# Editing an antibody against the BAZ1A bromodomain

The target was the bromodomain of human BAZ1A: GGVHELSAFEQLVVELVRHDDSWPFLKLVSKIQVPDYYDIIKKPIALNIIREKVNKCEYKLASEFIDDIELMFSNCFEYNPRNTSEAKAGTRLQAFFHIQAQKL

The starting antibody Fv, numbered sequentially along its heavy (H:) and light (L:) chains, was: VH: QVQLQESGPGLVKPSQTLSLTCTVSGGSIDYGYTWHWIRQHPGKGLEWIGSIYYSGRTDYNPSLKSLVTISADTSKNQFSLKLSSVTAADTAVYYCARGPYTSDHYYMDVWGQGTTVTVSS VL: DIQMTQSPSSVSASVGDRVTITCKASQSISYYVAWYQQKPGKAPEPLIYSASYLYSGVPSRFSGSGSGTDFTLTISSLQPEDFATYYCQQANSFPLTFGQGTKLEIK

In silico complex, binder last:
């Protein structure tokens, strides 16, 4: 929606990026470093892409923004076993996101 | 907002296959959520039947595993339940529901309206 | 399977009362409990996740607490719209299981 909603999306993305557990989510996973990732994950997304979409006003509804962030976490949990550093970081960041998203 | 709506026959005969469909609007089933079927028996409360992930993976209640199939049709934005060899014990209100995909815990943040299924001769 | 036992099965109360509903798990589930409100003829509505966090739009008179095996839902000042059946749900492991429900009625 409006200017206030776009500002809220930007604030939330900034909070996610600043969080200590953001490191697996800042940029898309490297195909060179993780060759099978894109065979398993069909809709890759990362915080830098979500932030760019906010800046370009590509989200028309809060639900679209929330869906992209949830997709980001779901890709992490689908690809990474639950005992990995990535999955544990995702769990903590997702919990933080769920609290922050109540402000939207 | 995302909305879920169950559809299917309200009356099914014993030994037949119960087939229900959940139509999702206001969101996409192949985005990163988990989709659930839950039923509510008269006098027995709520029972989780199973789930399908955005990726197509499934988890089923072990008590029903050999009888239940959950599937998705992303082109119609629907997911479906099939329960074979039904008996009167399968009479219930059937709900579809959504929840976030998490690493190790699941809860339902959106529910459909429910559809009553009666299994009767 | 993890059994969830709610108490009381029913409670009769007046508008303005404080109401407490408890839910006990048959084994530790950490804080992975959700609470739902269901009105007659309607689907369950989510109230609380992770034992104590309210979903958006849920009135602040609702609160949840607990960890391990013992969990509590509290309504601090009962309103007419709160008369419903309440369910807890463990989210810790499959199969997901629910308490049998607590019916909250007008006195």
């Amino acid at each position: 929606g409006g200017v206030h909603e776009l500002s809220a999306f930007e604030q939330l993305v900034v909070e996610l990026v600043r969080h200590d557990d953001s490191w697996p989510f800042l940029k898309l996973v490297s195909k060179i470093q993780v060759p099978d990732y894109y065979d398993i994950i069909k809709k890759p997304i990362a915080l830098n892409i979500i932030r760019e979409k906010v800046n370009k006003c590509e989200y028309k509804l809060a639900s679209e923004f929330i869906d992209d962030i949830e997709l980001m976490f779901s890709n992490c949990f689908e690809y990474n076993p639950r005992n990995t550093s990535e999955a544990k970081a995702g769990t903590r960041l997702q919990a933080f996101f769920h609290i922050q998203a109540q402000k939207l | 907002q995302v909305q879920l709506q169950e559809s299917g026959p309200g009356l099914v005969k014993p030994s037949q296959t119960l087939s229900l469909t959940c139509t999702v609007s206001g969101g996409s089933i192949d985005y990163g959520y988990t989709w659930h079927w839950i039923r509510q028996h008269p006098g027995k409360g709520l029972e989780w039947i199973g789930s399908i992930y955005y990726s197509g993976r499934t988890d089923y209640n072990p008590s029903l595993k050999s009888l239940v199939t959950i599937s998705a049709d992303t082109s119609k934005n629907q997911f479906s339940l099939k329960l074979s060899s039904v008996t009167a014990a399968d009479t219930a209100v059937y709900y579809c529901a959504r929840g976030p995909y998490t690493s190790d815990h699941y809860y339902m943040d959106v529910w459909g309206q429910g559809t009553t299924v009666t299994v009767s001769s | 399977d993890i059994q969830m036992t709610q108490s009381p099965s029913s409670v009769s109360a007046s508008v303005g009362d404080r109401v407490t509903i408890t839910c006990k798990a048959s084994q530790s589930i950490s804080y992975y409990v959700a609470w739902y409100q269901q009105k007659p003829g309607k689907a369950p509505e989510p109230l609380i996740y992770s034992a104590s966090y309210l979903y958006s739009g849920v009135p602040s008179r609702f609160s949840g607490s607990g960890s391990g095996t013992d969990f509590t839902l509290t309504i601090s000042s009962l309103q007419p719209e709160d008369f419903a059946t309440y369910y807890c749900q463990q989210a810790n492991s499959f199969p997901l299981t629910f308490g049998q429900g607590t019916k909250l009625e007008i006195k």

All structures here were modelled, and every verdict on binding is a prediction from those models, not a measurement.

## CDR-H3 and the edges of the interface

The first variant was H:S103F/L:Y49L. H:S103 lay against F77 and hydrogen-bonded to T91 (residues without a prefix are the target's), while the framework residue L:Y49 grazed H98, I99 and Q102. The calculation favored the pair, which became the incumbent, the design to beat and build on.

H:F103 spread across F77, R82 and A87, and its backbone bonded to R82. L:L49 only brushed Q102. Offering more nonpolar surface than serine near F77 may have helped, though neither edit was tested alone.

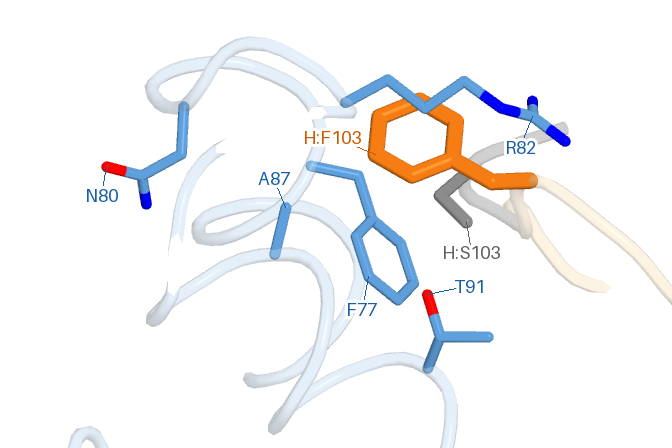
H:S103F beside F77, R82, A87 and T91, with the old side chain gray, the new one orange and target residues blue. Only one of the repeated predictions is pictured each time, with dashes for its possible hydrogen bonds; the text goes by what most predictions agree on, which may be fewer bonds.

Next came H:D30Q/H:D104Q/L:S56Q. H:D30 formed a salt bridge with K43, H:D104 rested on T91, and the L:S56 backbone bonded to Q102. The modelled interaction got weaker, and the edits were dropped. L:Q56 kept its backbone bond, but both heavy-chain glutamines made only glancing contact, and H:Y31 lost its packing against D68 and L71. Removing the negative charge opposite K43 is one plausible cause.

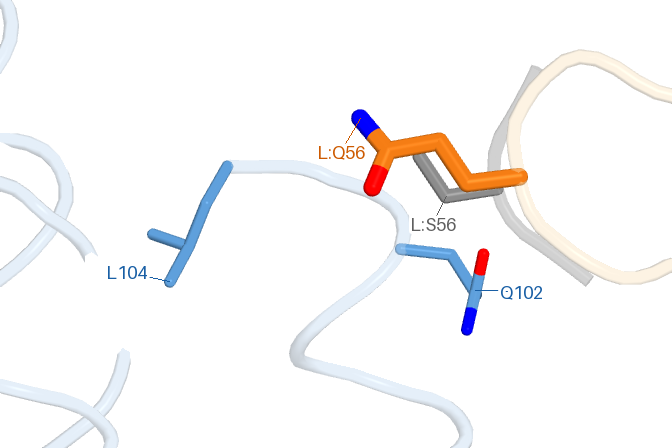
L:S56Q with target residues Q102 and L104.

H:F103T replaced the ring that covered F77, R82 and A87 with a small, branched side chain. The prediction hardly moved, so the incumbent stayed. Threonine retained the F77 contact and the backbone bond to R82, and its hydroxyl bonded to T91, perhaps making up for the lost surface.

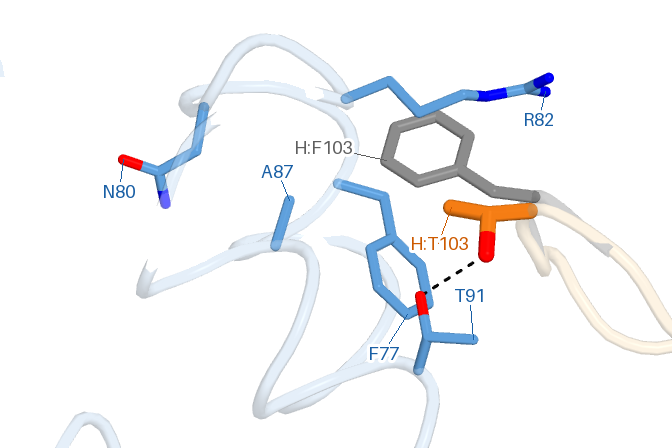
H:F103T among F77, R82, A87 and T91.

H:D59E/H:F103T repeated that swap beside F77 and lengthened a CDR-H2 aspartate that had no stable target contact. The calculation was indifferent, and the pair was set aside. H:T103 again reached F77, R82 and T91, while H:E59 found no partner, consistent with a position outside the interface.

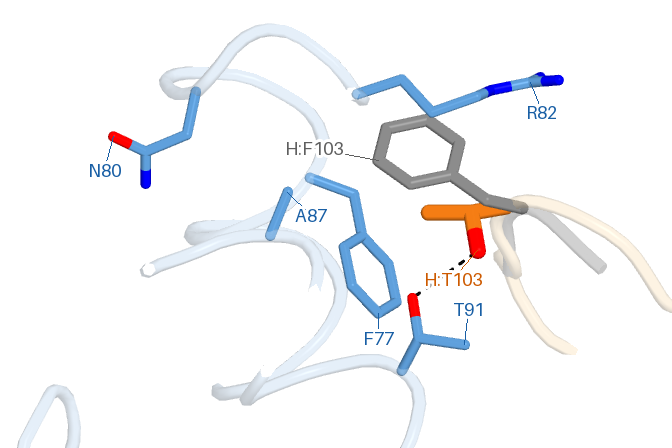
H:F103T in the paired variant, near F77, R82, A87 and T91.

## Around D67 and the H98 helix

H:G27H/L:L49Y gave a side chain to a CDR-H1 glycine with no lasting contact, and restored tyrosine where leucine skimmed Q102. The result was a slight predicted gain and a new incumbent.

H:H27 leaned on D67 and hydrogen-bonded to it, a natural pairing of an imidazole donor with a carboxylate. L:Y49 met H98 and bonded to its backbone, while H:H105 let go of H98. Either edit could account for the gain.

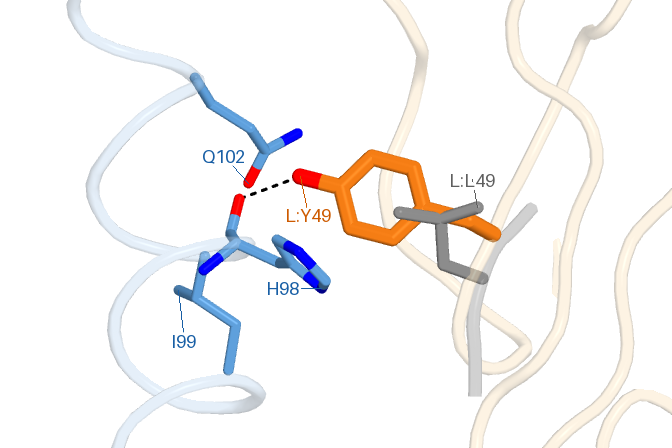
L:L49Y next to H98, I99 and Q102.

L:S50Y enlarged a CDR-L2 serine that had no steady hold on the target. It was computed to be roughly neutral and was not kept. The tyrosine settled against A95, H98 and I99 and bonded to H98, but L:Y53 and L:L54 lost their contacts with Q102 as other residues picked it up. The loop seems to have traded one set of contacts for another.

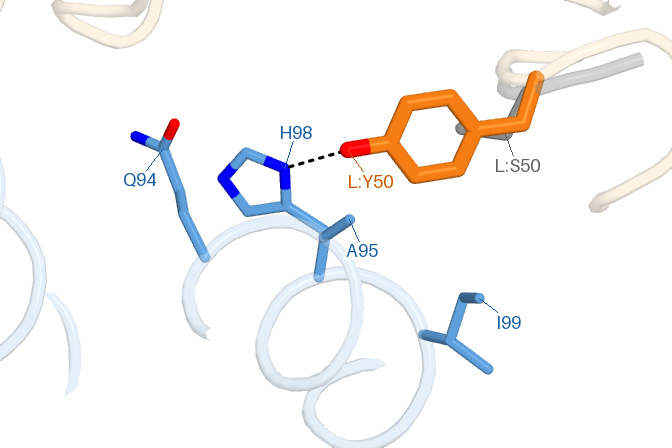
L:S50Y alongside Q94, A95, H98 and I99.

H:H105N changed a histidine that touched Q94 and hydrogen-bonded to it. The modelled interaction stayed about level, leaving the incumbent in place. Asparagine merely grazed H98, which suggests that the histidine's contacts had been worth little.

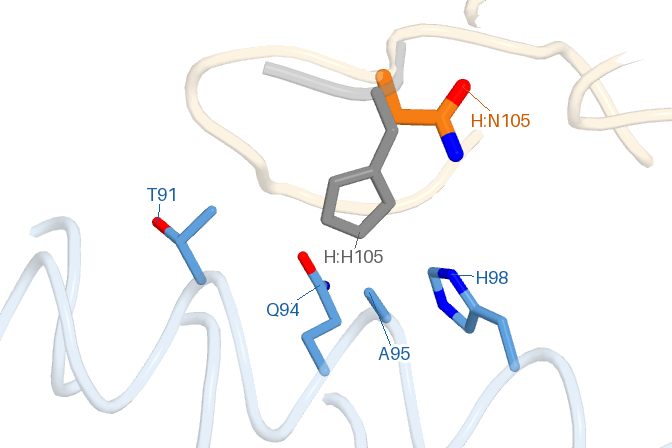
H:H105N near T91, Q94, A95 and H98.

## The F77 patch and CDR-L1

H:F103K put a flexible, positively charged side chain where phenylalanine covered F77, R82 and A87. It was disfavored by the calculation and discarded. Lysine kept the backbone bond and lay along R82 and T91, but it left F77. Even a new salt bridge from H:D104 to R82 did not compensate. The missing F77 contact probably mattered, although H:T102 and H:H105 also lost hydrogen bonds to Q94.

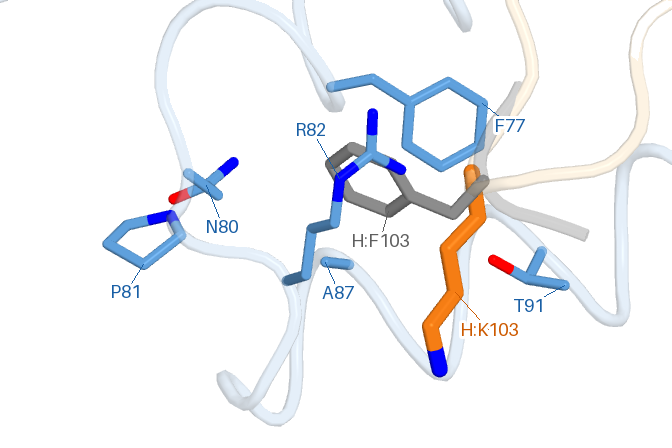
H:F103K with F77, R82, A87 and T91.

L:Y31S/L:Y32H replaced two CDR-L1 tyrosines, the first just reaching A95 and the second lacking any regular contact. There was no clear predicted change, and both tyrosines stayed. Neither new residue engaged the target, so these positions appeared peripheral.

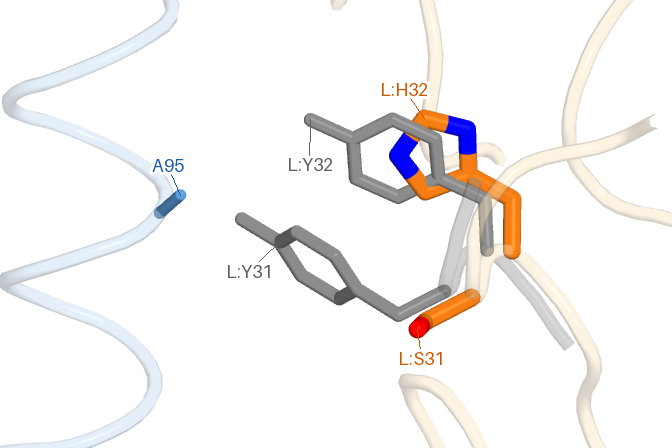
L:Y31S/L:Y32H with the target's A95.

H:D59E/H:F103T/H:H105N combined three earlier edits. In the incumbent, H:D59 had no stable partner, H:F103 covered the F77 patch, and H:H105 held Q94. The calculation slightly favored the combination, and it became the incumbent.

H:T103 made its familiar contacts with F77, R82 and T91. Neither H:E59 nor H:N105 had a steady contact, and L:Y49 lost its packing against H98. The contacts do not explain this small gain from edits that had looked neutral before.

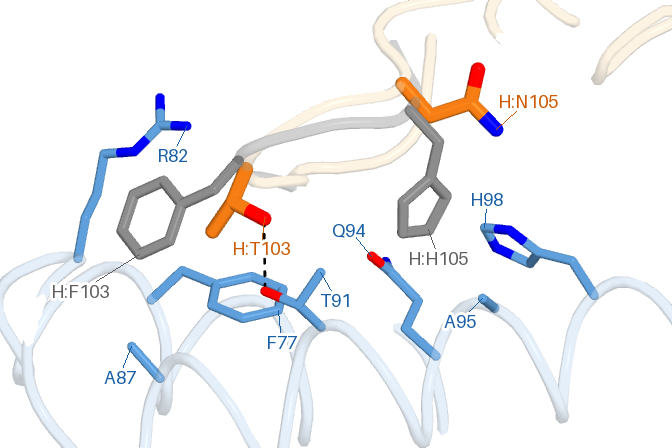
H:F103T/H:H105N with F77, R82, T91, Q94 and H98.

H:H27G/H:T103G/L:Y31D followed. H:H27 bonded to D67, the H:T103 side chain met F77 and T91, and L:Y31 had no persistent contact by then. The predicted loss was large, and the variant was rejected.

H:G27 lost D67, H:G103 kept only the backbone bond to R82, and L:D31 found no partner. Stripping side chains from two separate contact sites, and possibly loosening their loops, is the likely cause, though the blame cannot be divided among the edits.

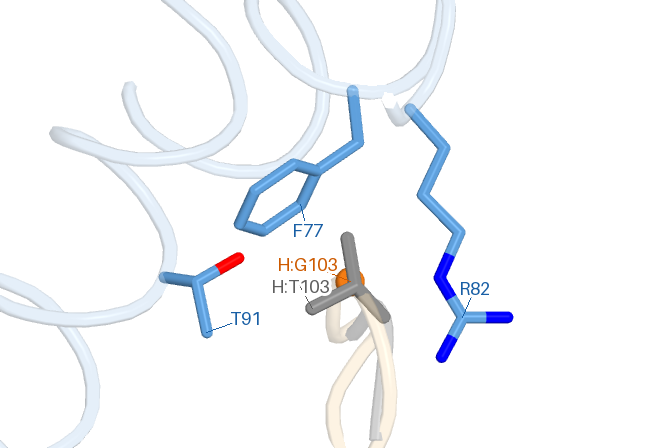
H:T103G beside F77, R82 and T91.

L:Y31S/L:Y32H was then tried on the newer incumbent, in which neither tyrosine consistently touched the target. The computed result was again about even, and the edits were left behind. Serine and histidine also stayed clear of the target, supporting the view that these positions contributed little.

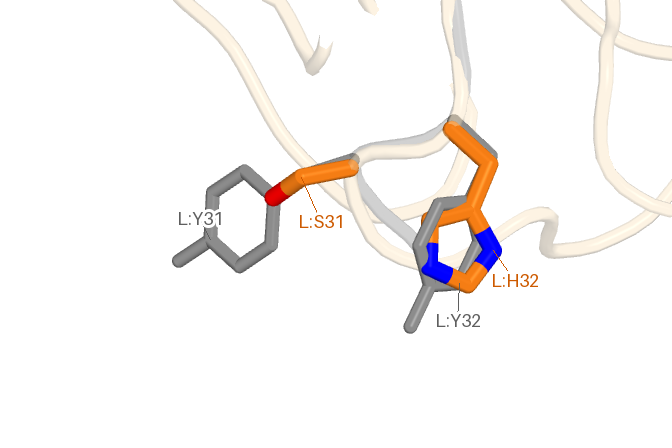
L:Y31S/L:Y32H, with no target residue close enough to draw.

## The helix from L71 to E78

H:Y54N/H:T102M altered both CDR-H2 and CDR-H3. H:Y54 lay across L71, S74 and E78, bonding to the backbones of S74 and N75 and to the N75 side chain. H:T102 hydrogen-bonded to Q94. The variant was computed to be strongly unfavorable and was not adopted.

The model could not place the antibody reliably, so there were no new contacts to interpret. Asparagine may be too short to span the tyrosine's site, but the methionine could also be responsible.

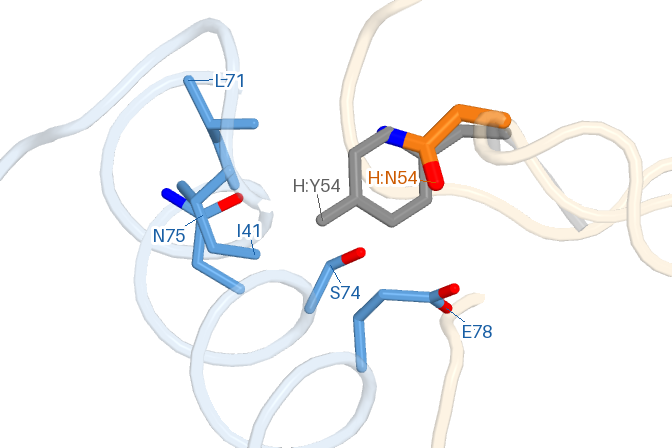
H:Y54N with I41, L71, S74, N75 and E78.

H:Y54L/H:Y101H changed that same tyrosine on the helix together with H:Y101, which rested on S74, F77 and E78, bonded to E78, and reached Q94 through its backbone. The modelled interaction got much weaker, and the incumbent stood.

H:L54 only brushed L71. H:H101 preserved the packing and backbone bond, but bonded to S74 in place of E78. Both replacements at H:54 removed a ring tipped with a hydroxyl, which suggests that this combination suits the site, although neither was tested alone.

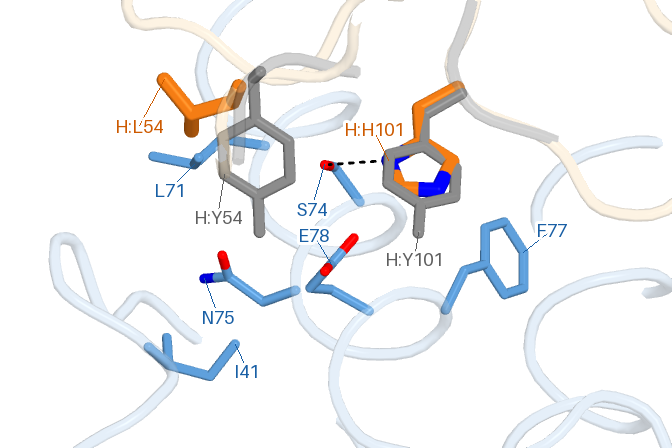
H:Y54L/H:Y101H with L71, S74, N75, F77 and E78.

## The whole interface

The best design carried H:G27H/H:D59E/H:S103T/H:H105N, and the calculation strongly favored it over the start. Its sequence was: VH: QVQLQESGPGLVKPSQTLSLTCTVSGHSIDYGYTWHWIRQHPGKGLEWIGSIYYSGRTEYNPSLKSLVTISADTSKNQFSLKLSSVTAADTAVYYCARGPYTTDNYYMDVWGQGTTVTVSS VL: DIQMTQSPSSVSASVGDRVTITCKASQSISYYVAWYQQKPGKAPEPLIYSASYLYSGVPSRFSGSGSGTDFTLTISSLQPEDFATYYCQQANSFPLTFGQGTKLEIK

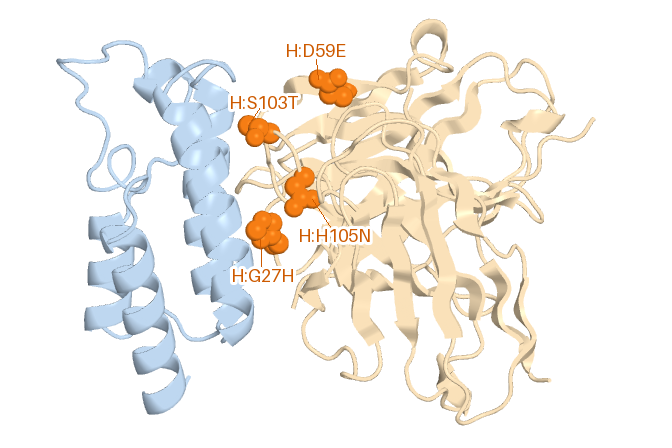
The final complex, with the target pale blue, the binder pale orange and side chains that differ from the start as orange spheres.

The predictions favor a binder whose heavy chain covers the helix from D67 to E78. Tyrosines at H:54 and H:101 supplied both broad packing and hydrogen bonds there, supported by H:Y31, H:Y33, H:S55 and H:R57, which were never edited. Nearby, the favored design had a histidine at H:27 facing D67 and an acid at H:30 facing K43, while H:T102 bonded to Q94 and L:Y49 to the H98 backbone. The evidence for the edited positions among these comes from variants with several edits.

The clearest single-position preference is at H:103, for an uncharged side chain that reaches F77, with threonine and phenylalanine serving about equally. H:59, H:105, L:31, L:32 and L:50 tolerated change, and extra contacts from L:50 brought no predicted benefit. The calculations argue against lysine at H:103 and, less directly, against glycine at H:27 or H:103, neutralizing H:D30, or replacing the tyrosines that lie on the helix.